The target is an SRPBCC family protein from Pseudomonadota. Its binding site is built from helices and strands, lined largely with aromatic and aliphatic side chains and bordered by charged ones.

Target sequence: MQYRLALDIDAPHARVVELFLDPGTLSAWQPDLVSFETIPGADPRAVGAKSRQVHKMGKREVVMVETITVHDFPERFAASYEADKVWTLVETRFVEVDAETTRWIVDNTFKCGGVVRLMAMLFPAMFRKQTLTFMQRFKDYVESAG

Starting binder, 67 residues: LKGKKASELTEEEKRIVISQYQTPGMLLAERIKYDFEDESRGISSAKEKFEIILKLAKEYNEEADNQ

Backbone model:
């Protein structure tokens, strides 16, 4: 399953990128990251760099491994995410449309098994809608922050 | 990260922040796995398992509409 979403944000490119990187932005609408541990090896910015992340989801913890596949932020940033029977590749781009408008593009690719595969086959629009809702929250935050 | 501005972040801290925008899809996939496991415990009927899948999809769509 693969999908692309794009939103135009009514703010200059530098401002959008600044707010995207601001940890305060995440605290306004993001669930808890429990831990982020760089796996020893290459430069943490290098392509191929891995991290182990733990996220709290209700009473459960979700463990995933991130691998950087492209690091040319903010033009392009891509990483893969791996957990049991689920693999995702996410690419993020911020494109300057004009001096006051920035286009945020997110590409998602999913490879999954079990119930997740069945859900993705029956209800692919659900995954797209969840991503769009997430992106719309950031857009609203940026446009309200001035 | 707490209380820092973007300009105060190390490169590793920037990676941490960027990755939080990248993970909602994986988190939804993991939620599906956990919710299905909980709802289907002790159920062996394929029909009943499929009905659980339909129920969960409806719940996730309704939550997205309300957010």
């Amino acid at each position: 399953m693969q999908y692309r979403l794009a939103l135009d944000i009514d703010a200059p490119h530098a401002r959008v990128v600044e707010l995207f990187l601001d940890p305060g932005t995440l605290s306004a609408w993001q669930p808890d990251l429990v831990s982020f541990e760089t796996i020893p090896g290459a430069d943490p910015r290098a392509v191929g760099a891995k991290s182990r992340q733990v996220h709290k989801m209700g009473k459960r913890e979700v463990v995933m491994v991130e691998t950087i596949t492209v690091h040319d932020f903010p033009e392009r940033f891509a990483a893969s995410y791996e957990a049991d029977k689920v693999w995702t590749l996410v690419e993020t781009r911020f494109v300057e449309v004009d001096a006051e408008t920035t286009r945020w593009i997110v590409d998602n690719t999913f490879k999954c098994g079990g119930v997740v595969r069945l859900m993705a086959m029956l209800f692919p629009a659900m995954f797209r809608k969840q991503t769009l809702t997430f992106m719309q929250r950031f857009k609203d935050y940026v446009e309200s922050a001035g | 990260l707490k209380g820092k501005k973007a300009s105060e972040l190390t490169e590793e801290e920037k990676r941490i922040v960027i990755s939080q925008y990248q993970t909602p899809g994986m988190l939804l996939a993991e939620r599906i796995k956990y919710d299905f496991e909980d709802e289907s415990r002790g159920i062996s009927s394929a029909k009943e398992k499929f009905e659980i899948i339909l129920k969960l999809a409806k719940e996730y769509n309704e939550e997205a509409d309300n957010q």

The binder lays its first helix along the site, while its second helix meets the target around Met119, Phe123, Met126 and Lys129. All structures and outcomes here come from computational predictions of the interface, not from measurements. Each design is compared with the parent sequence, the best one up to that point.

With L28F, the binder may well bind the target more avidly. Leu28, in the first helix, packs against the target's Phe127 and Gln130; phenylalanine keeps both and also reaches Met126. The broader ring probably covers more of this mostly nonpolar surface. The change enters the parent sequence.

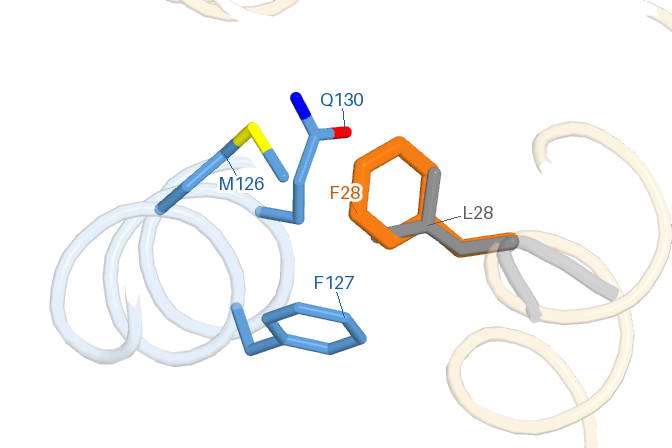
L28F beside the target's Met126, Phe127 and Gln130, with the old side chain gray, the new one orange and target residues blue. In every panel, a dashed line is a polar contact in that particular model; the description keeps to bonds found in a majority of the models.

After P24V and E30W, both in the first helix, the binder is predicted to hold on more loosely than the parent sequence does. Valine touches the target's Phe134, as proline did. Trp30 extends glutamate's contact with Val62 to the target's Met57, Met64, Ala83 and Val86, and hydrogen-bonds to the Ala83 backbone. However, the binder's Ala29 loses Val86, and its Val17 and Tyr21 also give up contacts. The bulky ring may unsettle the helix, though either change could be responsible. Neither is kept.

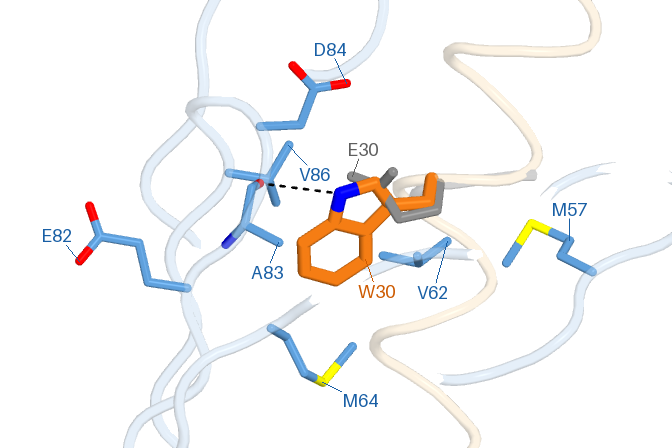
E30W among the target's Met57, Val62, Met64, Ala83 and Val86.

R31A destabilizes the modelled complex. Alanine still touches the target's Met57, but the binder's Thr23 loses the target's His55, and its Tyr60 loses a backbone hydrogen bond to Gln130. Arginine's long side chain may help seat the first helix in a way that a methyl group cannot. Arg31 stays.

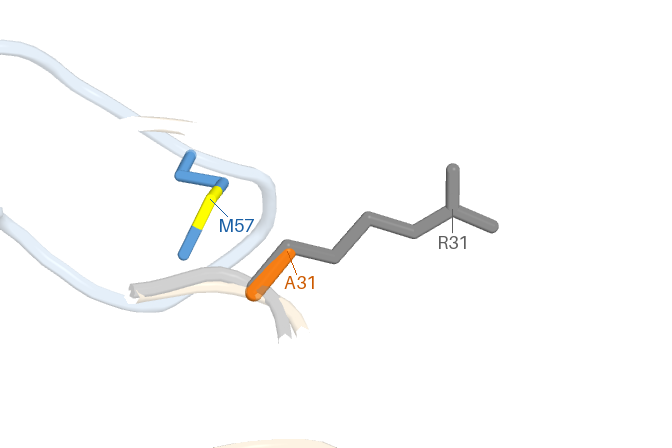
R31A next to the target's Met57.

After K4W and A64E, the binder is expected to match the parent sequence in affinity. Trp4, in the N-terminal loop, rests on the target's Pro23, which lysine only grazed, but the binder's Leu1 loses that same proline. In the second helix, Glu64 keeps alanine's contact with the target's Lys129, adds Gln130 and hydrogen-bonds to Thr133. Gains and losses may cancel, and neither change is adopted.

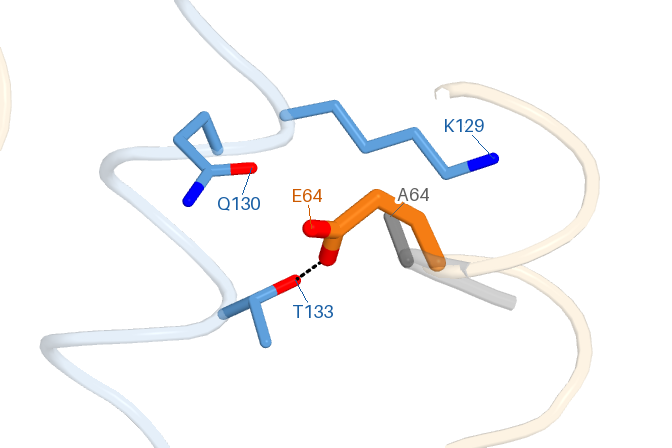
A64E with the target's Lys129, Gln130 and Thr133.

With T23S, the binder may well bind far less avidly. Thr23, midway along the first helix, nestles against the target's His55, Met64 and Tyr81. Serine retains only Tyr81, forming a hydrogen bond to Thr88 as well. The whole binder shifts, and its N-terminal loop loses contacts with the target's Leu21 and Pro23. The two side chains differ by one methyl group, which suggests that this methyl helps fix the helix in place. Threonine is retained.

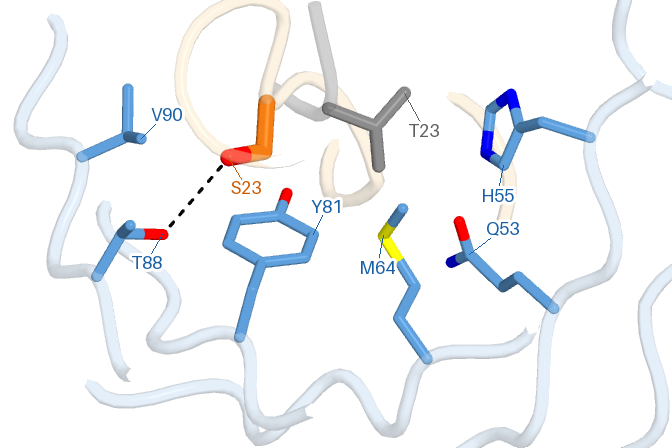
T23S amid the target's His55, Met64, Tyr81 and Thr88.

After P24R and G25P, the binder is predicted to grip more tightly than the parent sequence. Arg24 keeps proline's contact with the target's Phe134, adds Trp29 and hydrogen-bonds to Gln30. Gly25 scarcely reached the target's Phe110, whereas Pro25 sits against both Phe110 and Val90. The proline ring plausibly fills a nonpolar gap, while arginine offers a greasy stem and a polar tip. Their separate shares are unknown, and both are carried forward.

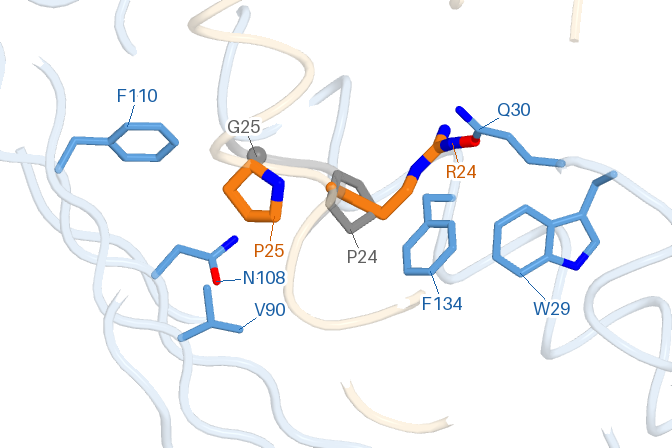
P24R and G25P with the target's Trp29, Gln30, Val90, Phe110 and Phe134.

Y34L leaves the computed stability of the complex about unchanged. Tyr34, late in the first helix, lies against the target's Met57 and Arg60; leucine keeps only Arg60. The salt bridge from the binder's Glu37 to Arg60 gives way to one from Asp35, so nearby acids may be able to substitute for each other. The parent sequence keeps tyrosine.

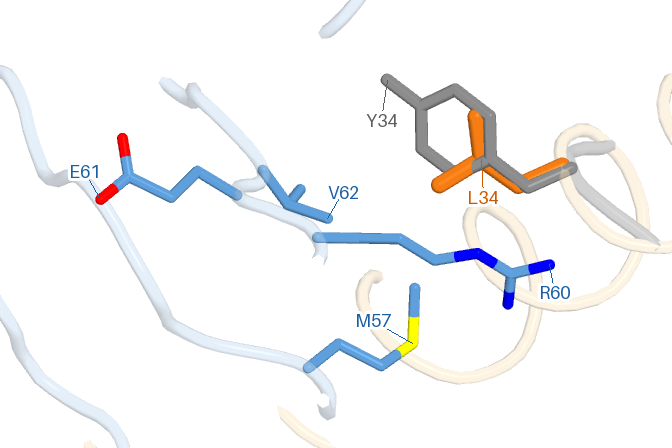
Y34L near the target's Met57 and Arg60.

After K33T, the binder shows roughly the same predicted affinity as the parent sequence. Lys33 hydrogen-bonds to the backbone of the target's Asp84 and leans on Val116, while the shorter threonine only brushes Val115 and Val116. Those lysine contacts apparently add little, perhaps because ordering a flexible side chain offsets their benefit. The change is set aside.

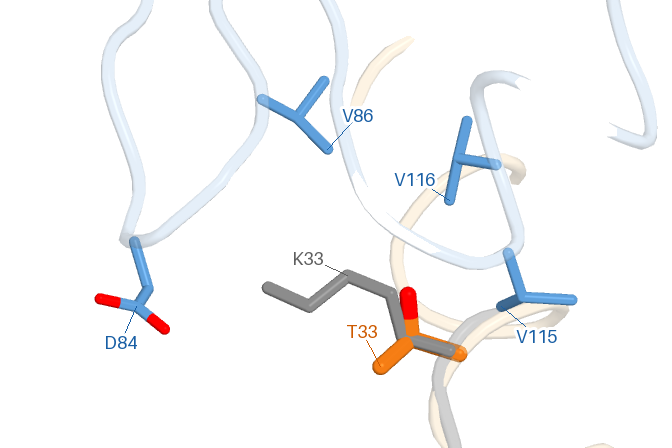
K33T with the target's Asp84, Val115 and Val116.

With N61W, the binder may well bind much as before. Asn61, in the second helix, touches the target's Met126 and makes a backbone hydrogen bond with Lys129. Tryptophan lies across Ala125, Met126 and Lys129 without that bond. The trade of polar contact for extra packing seems even, and asparagine remains.

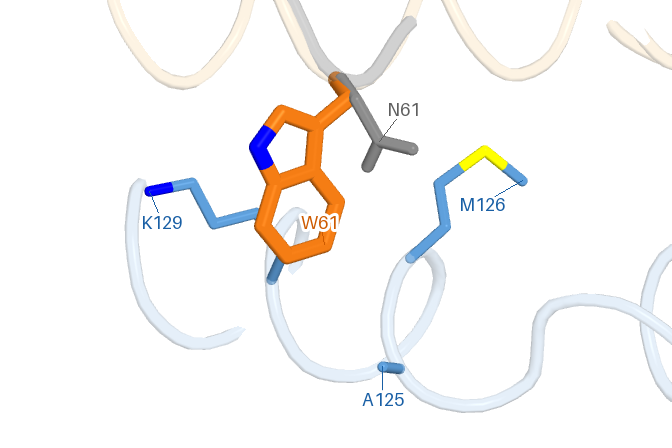
N61W against the target's Ala125, Met126 and Lys129.

After I16T, D38W and D65G, the binder is expected to hold on far more loosely than the parent sequence. Thr16 still meets the target's Phe36, but with a smaller, more polar side chain. Trp38 finds no lasting partner where aspartate paired with the target's Arg60, and Gly65 gives up a salt bridge to Lys129. The binder's Glu37 loses its bridge to Arg60 too. Lost charge pairing, a poorer nonpolar fit and glycine's tendency to loosen helices could all contribute. All three changes are dropped.

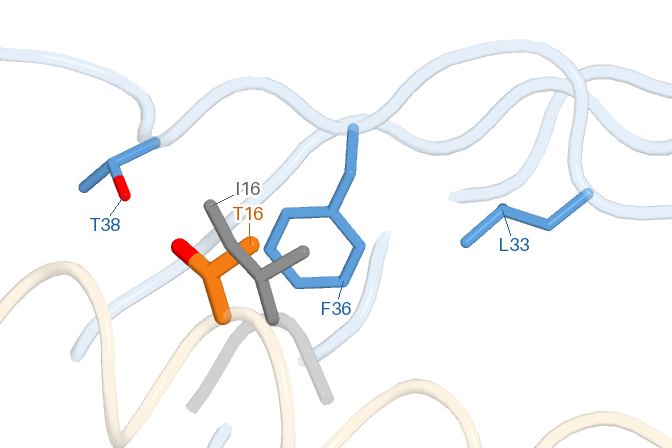
I16T beside the target's Leu33, Phe36 and Thr38.

Together, F50M, A57V and A64F stabilize the modelled complex. All three lie in the second helix. Met50 loses phenylalanine's contact with the target's Leu122 and only skims Leu118. Val57 extends alanine's contact with Phe123 to the target's Met119 and Met126, and Phe64 covers Gln130 as well as Lys129. The binder's Leu56 also reaches Met119. Fuller packing along this helix is a likely explanation, although no single change can be credited. All three join the parent sequence.

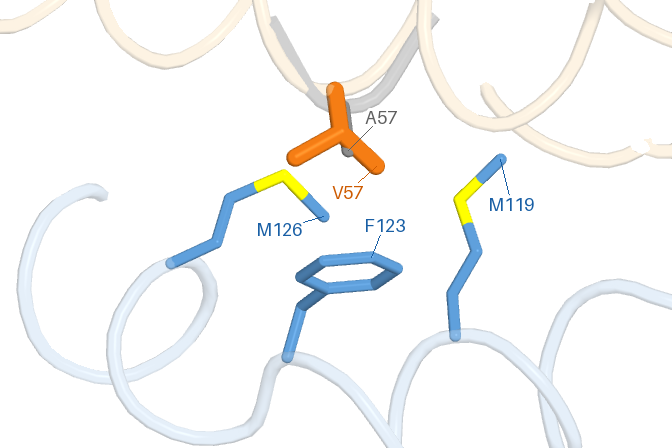
A57V with the target's Met119, Phe123 and Met126.

After A29G, Y60M and F64Y, the binder shows a large predicted loss of affinity. Ala29 fits against the target's Val86 and Val116, which glycine hardly reaches. Met60 keeps tyrosine's contact with the target's Met126, and Tyr64 adds Thr133 to Lys129 and Gln130, yet the binder's Leu56 and Val57 both lose Met119. Glycine may leave a cavity and weaken the first helix, though the second-helix changes could matter too. The parent sequence stands.

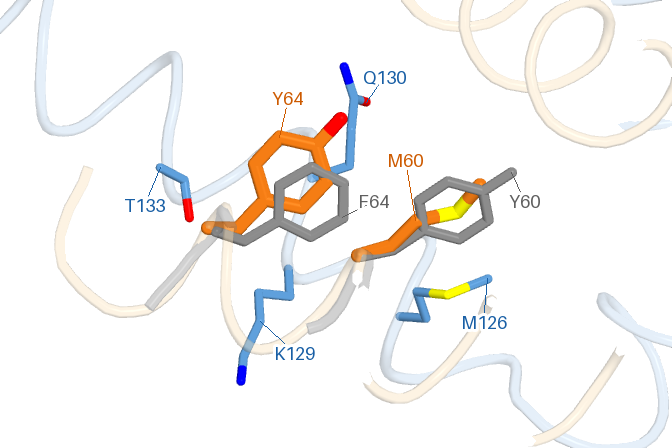
F64Y and Y60M with the target's Met126, Lys129, Gln130 and Thr133.

With P25L and I32Y, the binder may well bind much less avidly. Leu25 keeps the target's Phe110 and trades Val90 for Thr88, Asn108 and Phe127. Ile32 sits in a hydrophobic cluster formed by the target's Val115, Val116, Met119 and Phe127, of which tyrosine retains only Met119. A long, flat ring probably fits this cluster poorly, and leucine may crowd its own spot. Both changes are discarded.

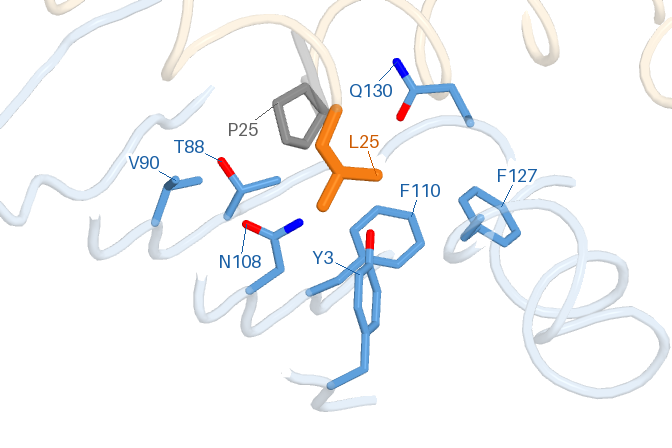
P25L among the target's Thr88, Val90, Asn108, Phe110 and Phe127.

After Y34R and D38N, the binder is predicted to hold on about as tightly as the parent sequence. Arg34 touches the target's Met57 and Arg60, just as tyrosine does, and Asn38 replaces the salt bridge to Arg60 with a hydrogen bond. This patch appears tolerant, and the result suggests that losing the Asp38 charge does not by itself explain the fall seen with I16T, D38W and D65G. Neither change is taken up.

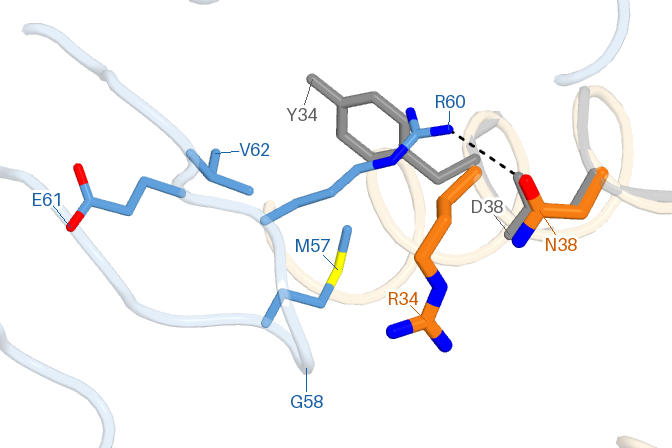
Y34R and D38N near the target's Met57 and Arg60.

E12D, Y21N and Q67V together greatly destabilize the modelled complex. Asp12, early in the first helix, loses glutamate's hydrogen bond to the target's Thr38. Asn21 preserves tyrosine's packing and backbone hydrogen bond with the target's Phe20, but loses Leu26 and Phe134. At the C-terminus, Val67 adds the target's Arg137 to Thr133. Removing an aromatic ring from hydrophobic surroundings is the likeliest cost, though it is not tested alone. The changes are not kept.

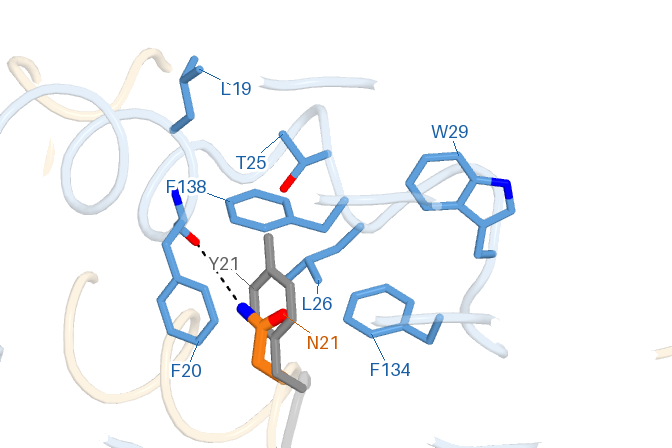
Y21N with the target's Phe20, Leu26 and Phe134.

After R24P, F28L and V57A, the binder shows lower predicted affinity than the parent sequence. Each restores a starting residue. Pro24 keeps the target's Phe134 and gains Trp29 and a backbone hydrogen bond with Gln130, but the neighboring Pro25 loses Val90. Leu28 and Ala57 both lose the target's Met126, and Ala57 loses Met119 as well. This agrees with the earlier gain from L28F alone and suggests that covering Met126 helps. The parent sequence is retained.

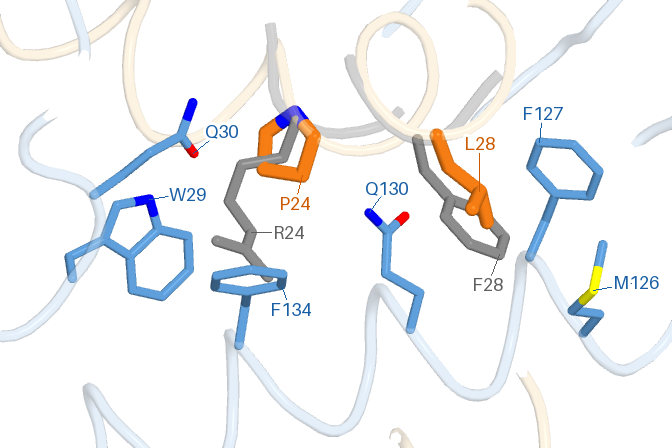
F28L and R24P with the target's Trp29, Met126, Phe127, Gln130 and Phe134.

The best design overall carries P24R, G25P, L28F, F50M, A57V and A64F. It is predicted to bind far better than the starting binder, with a confidently modelled interface.

Final sequence: LKGKKASELTEEEKRIVISQYQTRPMLFAERIKYDFEDESRGISSAKEKMEIILKLVKEYNEEFDNQ

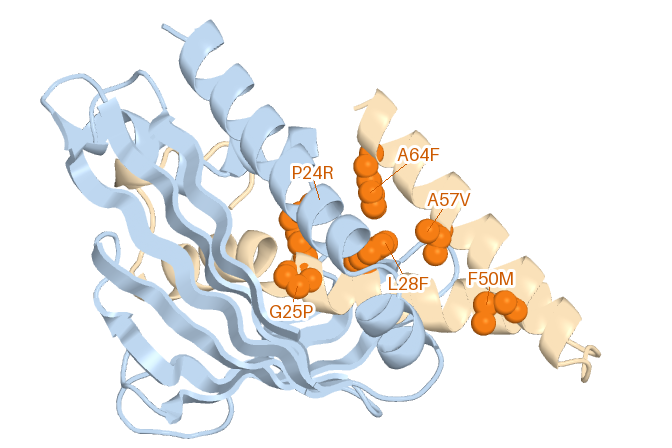
The final complex, with the target pale blue, the binder pale orange and side chains that differ from the start shown as orange spheres.

For this target, the predictions favor closely fitted, mostly nonpolar side chains along the binder's first helix. The clearest cases are Thr23 against the target's His55, Met64 and Tyr81, Phe28 against Met126 and Phe127, and the long Arg31 beside Met57. Grouped changes also point to an aromatic residue at binder position 21, arginine and proline at 24 and 25, alanine at 29 and a branched aliphatic residue at 32. On the second helix, they favor Val57 and Phe64, covering the target from Met119 to Gln130.

Binder positions 33, 34 and 61 tolerate the substitutions tried, and position 38 accepts a neutral polar residue. The predictions argue against trimming positions 23 and 31 and, less directly, against new glycines in the helices or bulky rings at 30 and 32. Added contacts seem to pay only when the rest of the binder stays well seated.